# Designing a minibinder for a Tenacibaculum SCP domain-containing protein

The target is an SCP domain-containing protein from Tenacibaculum.

Target sequence: MFTPPKQKFLPIALCLIFFITSCSSSEETVVAAAEEPVVEYIAPSTIENEILNRINDYRVSINLSALNNFNIVKVPALNHTHYMIDEQEISHDGFNDRASYLVENADIVSAAENVASGFTTAESVVDAWIASDGHRANIEGDYNYFDVIARKDSDGHWYYTNIFVKKP

Starting binder: MSNEILEYRVRYTVNGEEIEKILTEEELKKLIRRLREEHPDSKIRIEILAIVRRPDGSVYPQPMAYDENGEIGRASPQYFVERR

A model of the two together, with the target as the first chain:
Amino acid sequence: MFTPPKQKFLPIALCLIFFITSCSSSEETVVAAAEEPVVEYIAPSTIENEILNRINDYRVSINLSALNNFNIVKVPALNHTHYMIDEQEISHDGFNDRASYLVENADIVSAAENVASGFTTAESVVDAWIASDGHRANIEGDYNYFDVIARKDSDGHWYYTNIFVKKP
Amino acid sequence: MSNEILEYRVRYTVNGEEIEKILTEEELKKLIRRLREEHPDSKIRIEILAIVRRPDGSVYPQPMAYDENGEIGRASPQYFVERR
């Protein structure tokens, strides 16, 4: 079993929706309810690209390799960003499920996650992550792929989920 | 409707002295700017917990991060390594 320690802050259990597991290989059977959600490609937004580029600028500035974008990472990141918006709280709830999805569908061996809310620009959120020892350790980690989702709630407040992964 | 931040609890060390305070958001932004201006070459780390009240009245501590301009937001990191 390959799971990091779980966050223990669960005073309120919220119903999470579902599990999408792409490992159900759907053949041509008539089983239309193989129910792979059709999230084949998640178009990046301007702020998402700016976040990814700024993180890579930082890595290169300290002689680390730039990471490659990996759109499948946006799938669990999007679901989690919506979850945090629904909760109006950031958390790592469900991180083991997000990591398992990527192990099964993208053959990764390690992952890290930085979440945030309340920052209004790519510069602000990335600089705040870099200034924080724990977030910076993830940004500097031994990964080769990453991606990010940034979404606003109905009041215009941004929520971010940035996931780093290592593919062998 | 939305969570409300009641106060910020901060801890930091300057010249070997650990300081703890309870601040409003405005006071915290001023502290971040002041420490940067007064100690530009030292990376004084401010540990920040927001005390947050949910609409149902429950309260929880939220770790916060900040940028060099004093913008404050919620942030949290996690990682795992697959076993061999």
């Amino acid at each position: 079993m390959f799971t990091p320690p779980k966050q223990k802050f669960l005073p309120i259990a919220l119903c999470l929706i579902f599990f999408i597991t792409s490992c159900s290989s759907s053949e041509e059977t008539v089983v239309a309810a193989a129910e792979e959600p059709v999230v084949e490609y998640i178009a990046p937004s301007t702020i998402e690209n700016e976040i990814l580029n700024r993180i890579n600028d930082y890595r290169v500035s300290i002689n680390l390799s730039a990471l490659n974008n990996f759109n499948i990472v946006k799938v669990p990141a999007l679901n989690h960003t919506h979850y945090m918006i629904d909760e109006q709280e950031i958390s790592h709830d469900g991180f083991n499920d997000r990591a398992s999805y990527l192990v099964e569908n993208a053959d990764i061996v390690s992952a890290a996650e930085n979440v945030a809310s309340g920052f209004t620009t790519a510069e602000s959120v990335v600089d705040a992550w870099i200034a924080s020892d724990g977030h910076r350790a993830n940004i500097e980690g031994d990964y080769n792929y990453f991606d990010v989702i940034a979404r606003k709630d109905s009041d215009g407040h941004w929520y971010y989920t940035n996931i780093f992964v290592k593919k062998p | 409707m939305s969570n409300e931040i009641l106060e910020y609890r901060v801890r930091y060390t300057v010249n070997g002295e650990e300081i703890e305070k309870i601040l409003t958001e405005e006071e915290l932004k001023k502290l971040i700017r002041r420490l940067r201006e007064e100690h530009p070459d030292s990376k004084i780390r401010i540990e920040i917990l927001a005390i947050v009240r949910r609409p149902d009245g429950s309260v929880y501590p939220q770790p916060m991060a900040y940028d060099e301009n004093g913008e404050i937001g919620r942030a949290s990191p996690q990682y795992f390594v697959e076993r061999r």

Every structure and outcome here is a computer prediction, and nothing has been measured in a lab.

## The binder's fifth strand

What do R74→S and Y79→L do together? The binder's R74 hydrogen-bonds to the target's Q88 backbone, rests against I90 and pairs backbones with S117, while Y79 lies against the target's A112. In silico, the mutant is level with the starting design, which remains the reference. S74 loses only the Q88 bond, and L79 makes glancing contacts. The binder's E71 gains contacts with the target's F119 and T120, which may compensate.

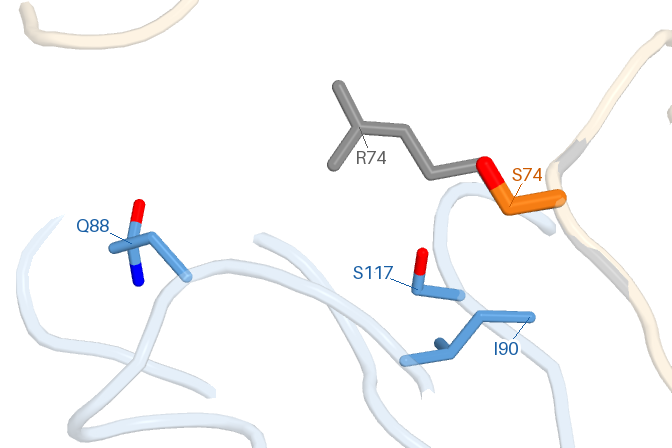
R74→S beside the target's Q88, I90 and S117, with the old side chain gray, the new one orange and target residues blue. The close-ups each come from a single predicted structure, whose polar contacts are dashed; some don't hold up in repeat predictions, and the text doesn't count them.

How about R74→M with A75→T? R74's neighbor A75 sits against the target's H135. This mutant underperforms badly in silico and cannot be placed reliably. Branched threonine may crowd H135, though either substitution could be responsible.

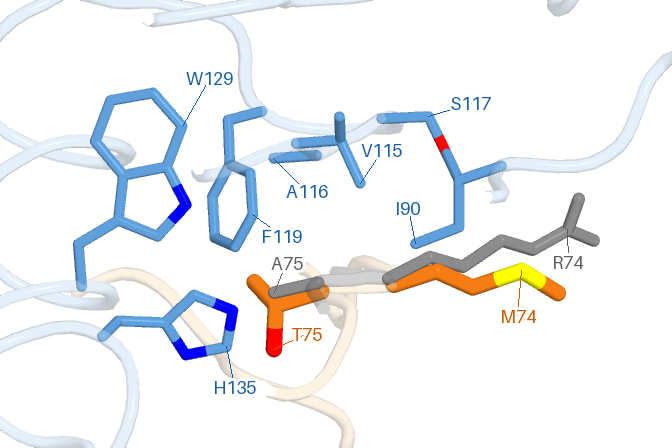
R74→M and A75→T near the target's I90, S117 and H135.

What happens with E71→Y and R74→G? E71 only grazes the target's F119 and S124, while R74 pairs with S117. The mutant underperforms by a wide margin in silico, with no dependable binding geometry. Flexible glycine might loosen the strand, but tyrosine's part is unknown.

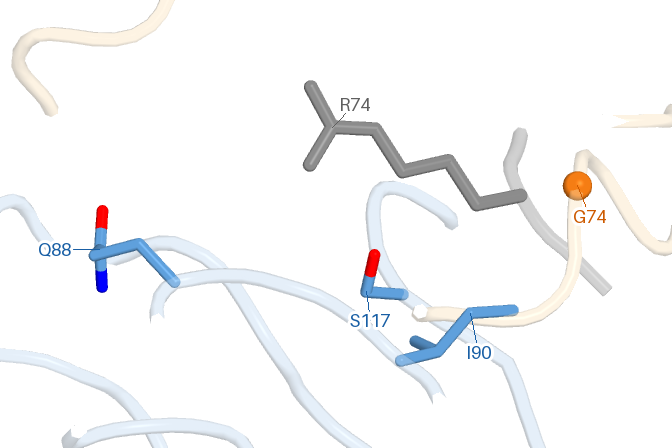
R74→G laid onto the reference's pose, with the target's Q88, I90 and S117.

And A75→F alone? The alanine offers just a methyl group to the target's H135. In silico, the mutant severely underperforms. No clear pose emerges, probably because a ring cannot fit this close to the target.

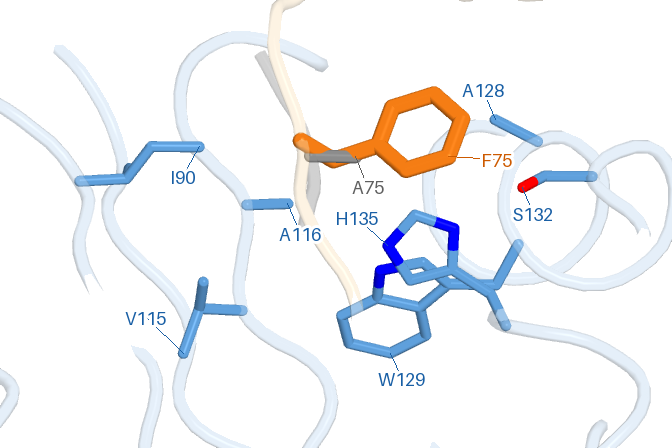
A75→F among the target's V115, W129 and H135.

What comes of R54→H with F80→S? R54, on the binder's third strand, forms a salt bridge with the target's E89. F80 nestles against the target's F2, F95 and A99 and pairs backbones with A111. The mutant underperforms heavily in silico. H54 hardly reaches E89, and S80 trades its predecessor's contacts for a hydrogen bond to the target's Y143. Losing the salt bridge and the hydrophobic packing could each be costly.

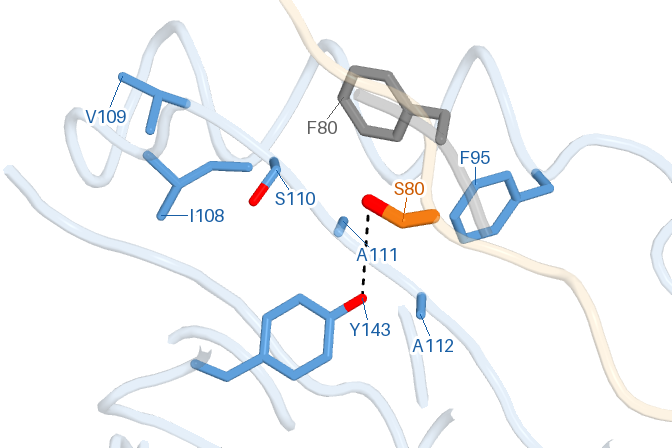
F80→S near the target's F95, A111 and Y143.

How does R74→Q fare by itself? Again, the arginine touches the target's Q88, I90 and S117. The result is a large underperformance in silico. Q74 keeps the I90 contact and backbone pairing and adds a hydrogen bond to S117, but loses Q88. The serine mutant also lost Q88 and held level, so the contacts do not explain this drop.

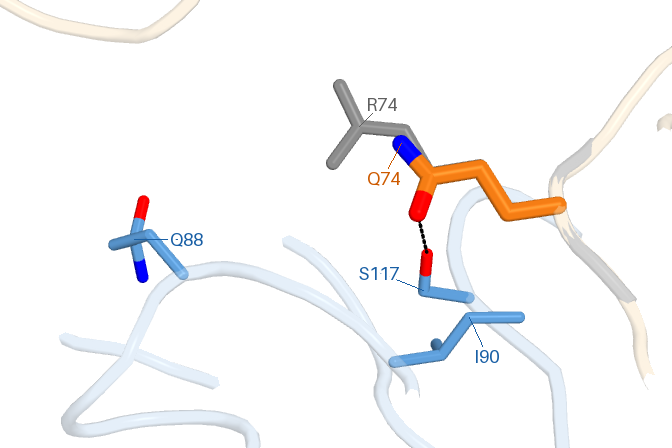
R74→Q with the target's Q88, I90 and S117.

## The strand's end and its flanks

What does E82→D change? E82, in the binder's final loop, leans on the target's V109 and pairs with its backbone. The mutant matches the reference in silico and is not kept. The shorter D82 merely brushes V109 and S110, suggesting that glutamate's contacts here are dispensable.

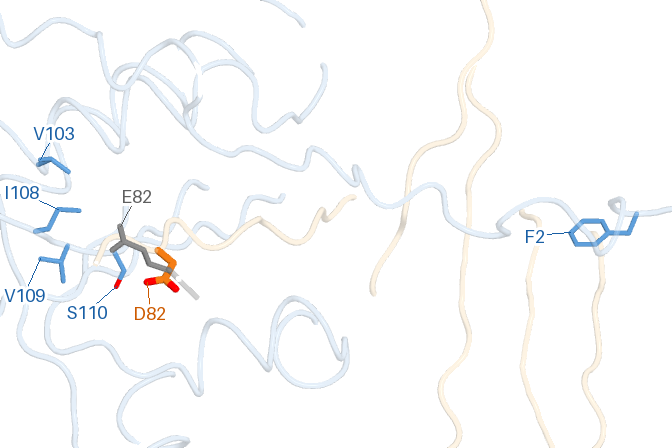
E82→D near the target's V109 and S110.

What about A65→S with F80→V? A65, on the fourth strand, touches the target's A128, and F80 covers the patch around F95. In silico, this pair greatly underperforms, leaving the binder's placement uncertain. Valine may be too small for the patch, or serine too polar beside A128.

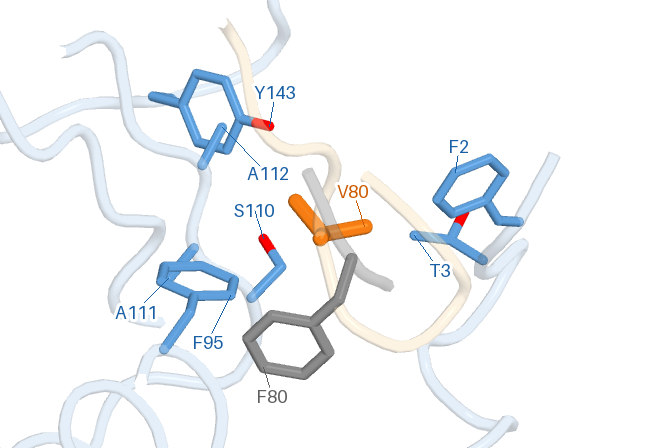
F80→V near the target's F2, F95 and A111.

Where do D67→Y and Y79→F lead? D67 touches and hydrogen-bonds to the target's S124, and Y79 meets A112. The mutant underperforms sharply in silico and yields no trustworthy complex. Replacing a small acid with a bulky ring seems more disruptive than removing a hydroxyl, but neither is tested alone.

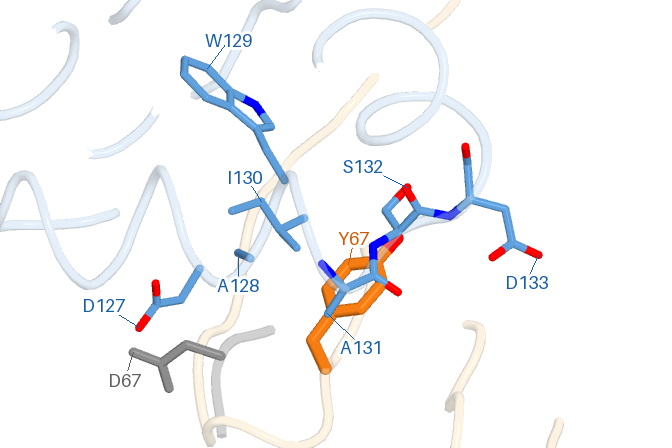
D67→Y laid onto the reference's pose, near the target's D127, A128 and A131.

What is the effect of R54→M with S76→V? R54 supplies the salt bridge to the target's E89. S76 hydrogen-bonds to the target's H92 and H135 and pairs backbones with V115. The mutant falls far behind, underperforming in silico without a settled pose. Both replacements remove polar groups, and either loss might matter.

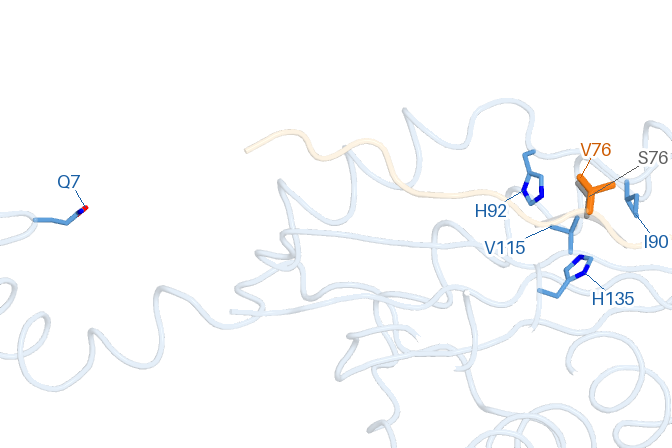
S76→V beside the target's H92, V115 and H135.

What does F80→W do? The phenylalanine contacts the target's F2, F95 and A99. This mutant outperforms the reference in silico and replaces it. W80 gives up F2 but retains F95, A99 and the A111 pairing, and adds side-chain contact with V103, V109, S110 and A111. The larger ring probably fills this mostly hydrophobic patch better, consistent with the poor showing of the serine and valine mutants.

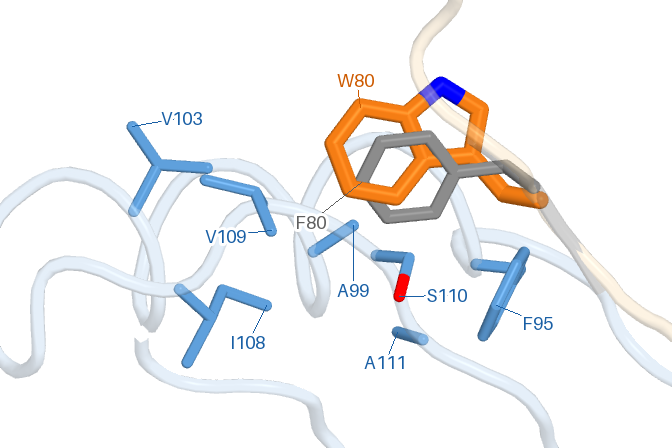
F80→W among the target's F95, A99, V103 and A111.

## The middle of the strand

On the W80 background, how do R74→K and A75→V fare? R74 still bonds to the target's Q88, and A75 lightly touches I90, V115, A116, W129 and H135. In silico, the mutant underperforms by far, and its position is unresolved. Lysine preserves the charge but has less reach. Valine may also be to blame, since every mutant enlarging A75 has done poorly.

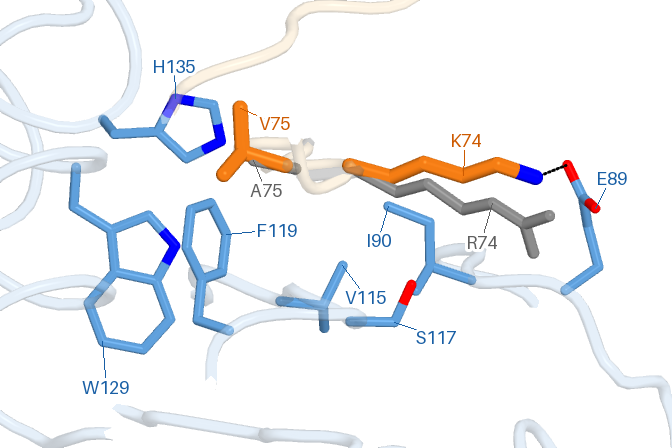
R74→K and A75→V near the target's I90, V115 and H135.

What follows from G73→Y with P77→L? G73 skims the target's S117 and F119. P77 lies against the target's G134 and H135, and its backbone hydrogen-bonds to H92. The mutant underperforms drastically in silico, with no convincing docked arrangement. Both substitutions add bulk, which may push the strand away.

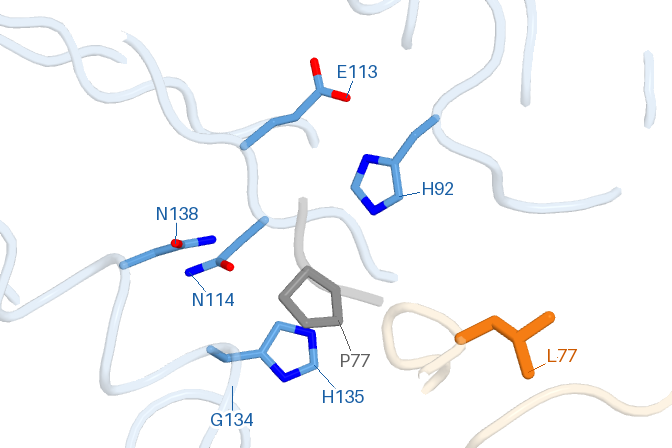
P77→L laid onto the reference's pose, with the target's H92, G134 and H135.

## The loops and their surroundings

How do R45→Q and E82→L compare with the reference? The binder's R45 forms a salt bridge with the target's D133, and E82 rests on V109. Together they outperform it in silico, and both are carried forward. Q45 lies against D133 and hydrogen-bonds to its backbone. L82 contacts V109 and pairs backbones with it, while W80 loses its packing against V109 and A111. Leucine plausibly suits the nonpolar valine better than an acid does, though the gain could come from either substitution.

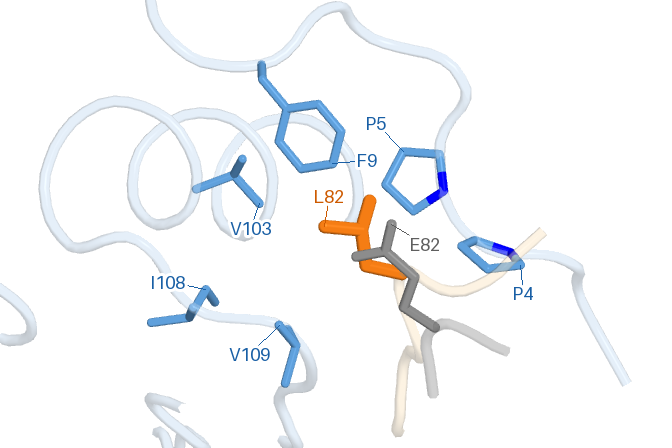
E82→L near the target's V103, I108 and V109.

What do N3→Y and E68→S bring? The binder's N3 hydrogen-bonds to the target's Q88 backbone, and E68 sits near the target's like-charged E123 and D127. The mutant outperforms in silico and becomes the reference. Y3 spreads over Q88 and E89, hydrogen-bonding to E89 and the E87 backbone, while S68 hydrogen-bonds to D127. Broader contact and relief of charge repulsion may both contribute.

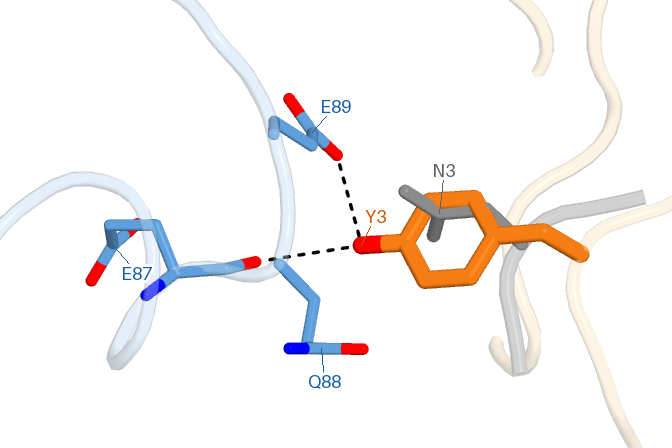
N3→Y with the target's E87, Q88 and E89.

What about N15→D with P77→S? N15, in a binder loop, has no lasting contact with the target, while P77 touches H92, G134 and H135. In silico the two designs are about even, so the reference stands. D15 likewise makes no stable contact. S77 loses G134 but keeps H135 and the backbone bond to H92, suggesting that another small residue can serve here.

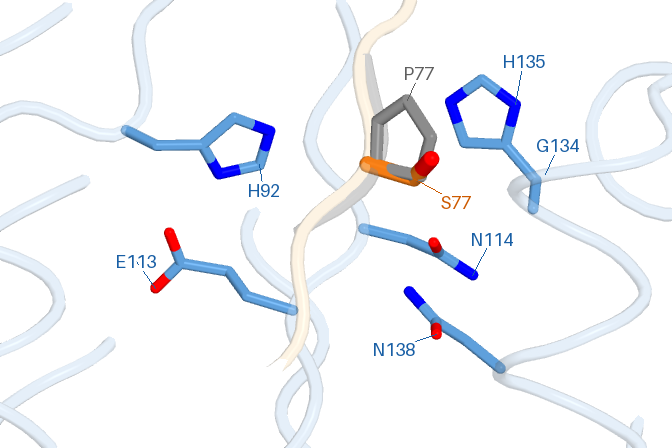
P77→S near the target's H92, G134 and H135.

## What this target wants

The best design carries N3→Y, R45→Q, E68→S, F80→W and E82→L. It far outperforms the start in silico, and its interface is predicted with confidence.

Final binder: MSYEILEYRVRYTVNGEEIEKILTEEELKKLIRRLREEHPDSKIQIEILAIVRRPDGSVYPQPMAYDSNGEIGRASPQYWVLRR

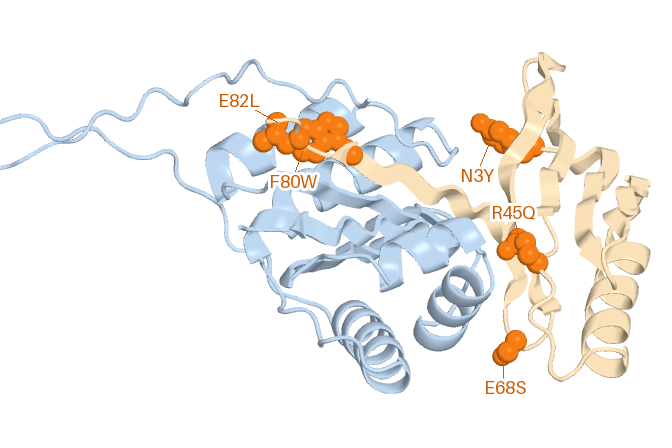
The final complex, with the target pale blue, the binder pale orange and side chains that differ from the start as orange spheres.

The predictions favor a binder strand whose positions 74, 76, 78, 80 and 82 pair backbones with the target's S117, V115, E113, A111 and V109. Near the target's H92 and H135, they favor compact side chains: alanine at 75, serine at 76, and proline or serine at 77. Position 80 does best with a large aromatic against F95, A99 and V103, the only gain traced to a single substitution. Arginine is the safest choice at 74, although serine is tolerated alongside L79.

Around the edges, the evidence comes from paired substitutions. It favors leucine at 82 beside the target's V109, tyrosine at 3 and arginine at 54 toward E89, aspartate at 67 against S124, and neutral polar residues at 45 and 68 facing D133 and D127. The predictions argue against bulk at 75, a small side chain at 80, glutamine at 74 and, more tentatively, an acid facing D127.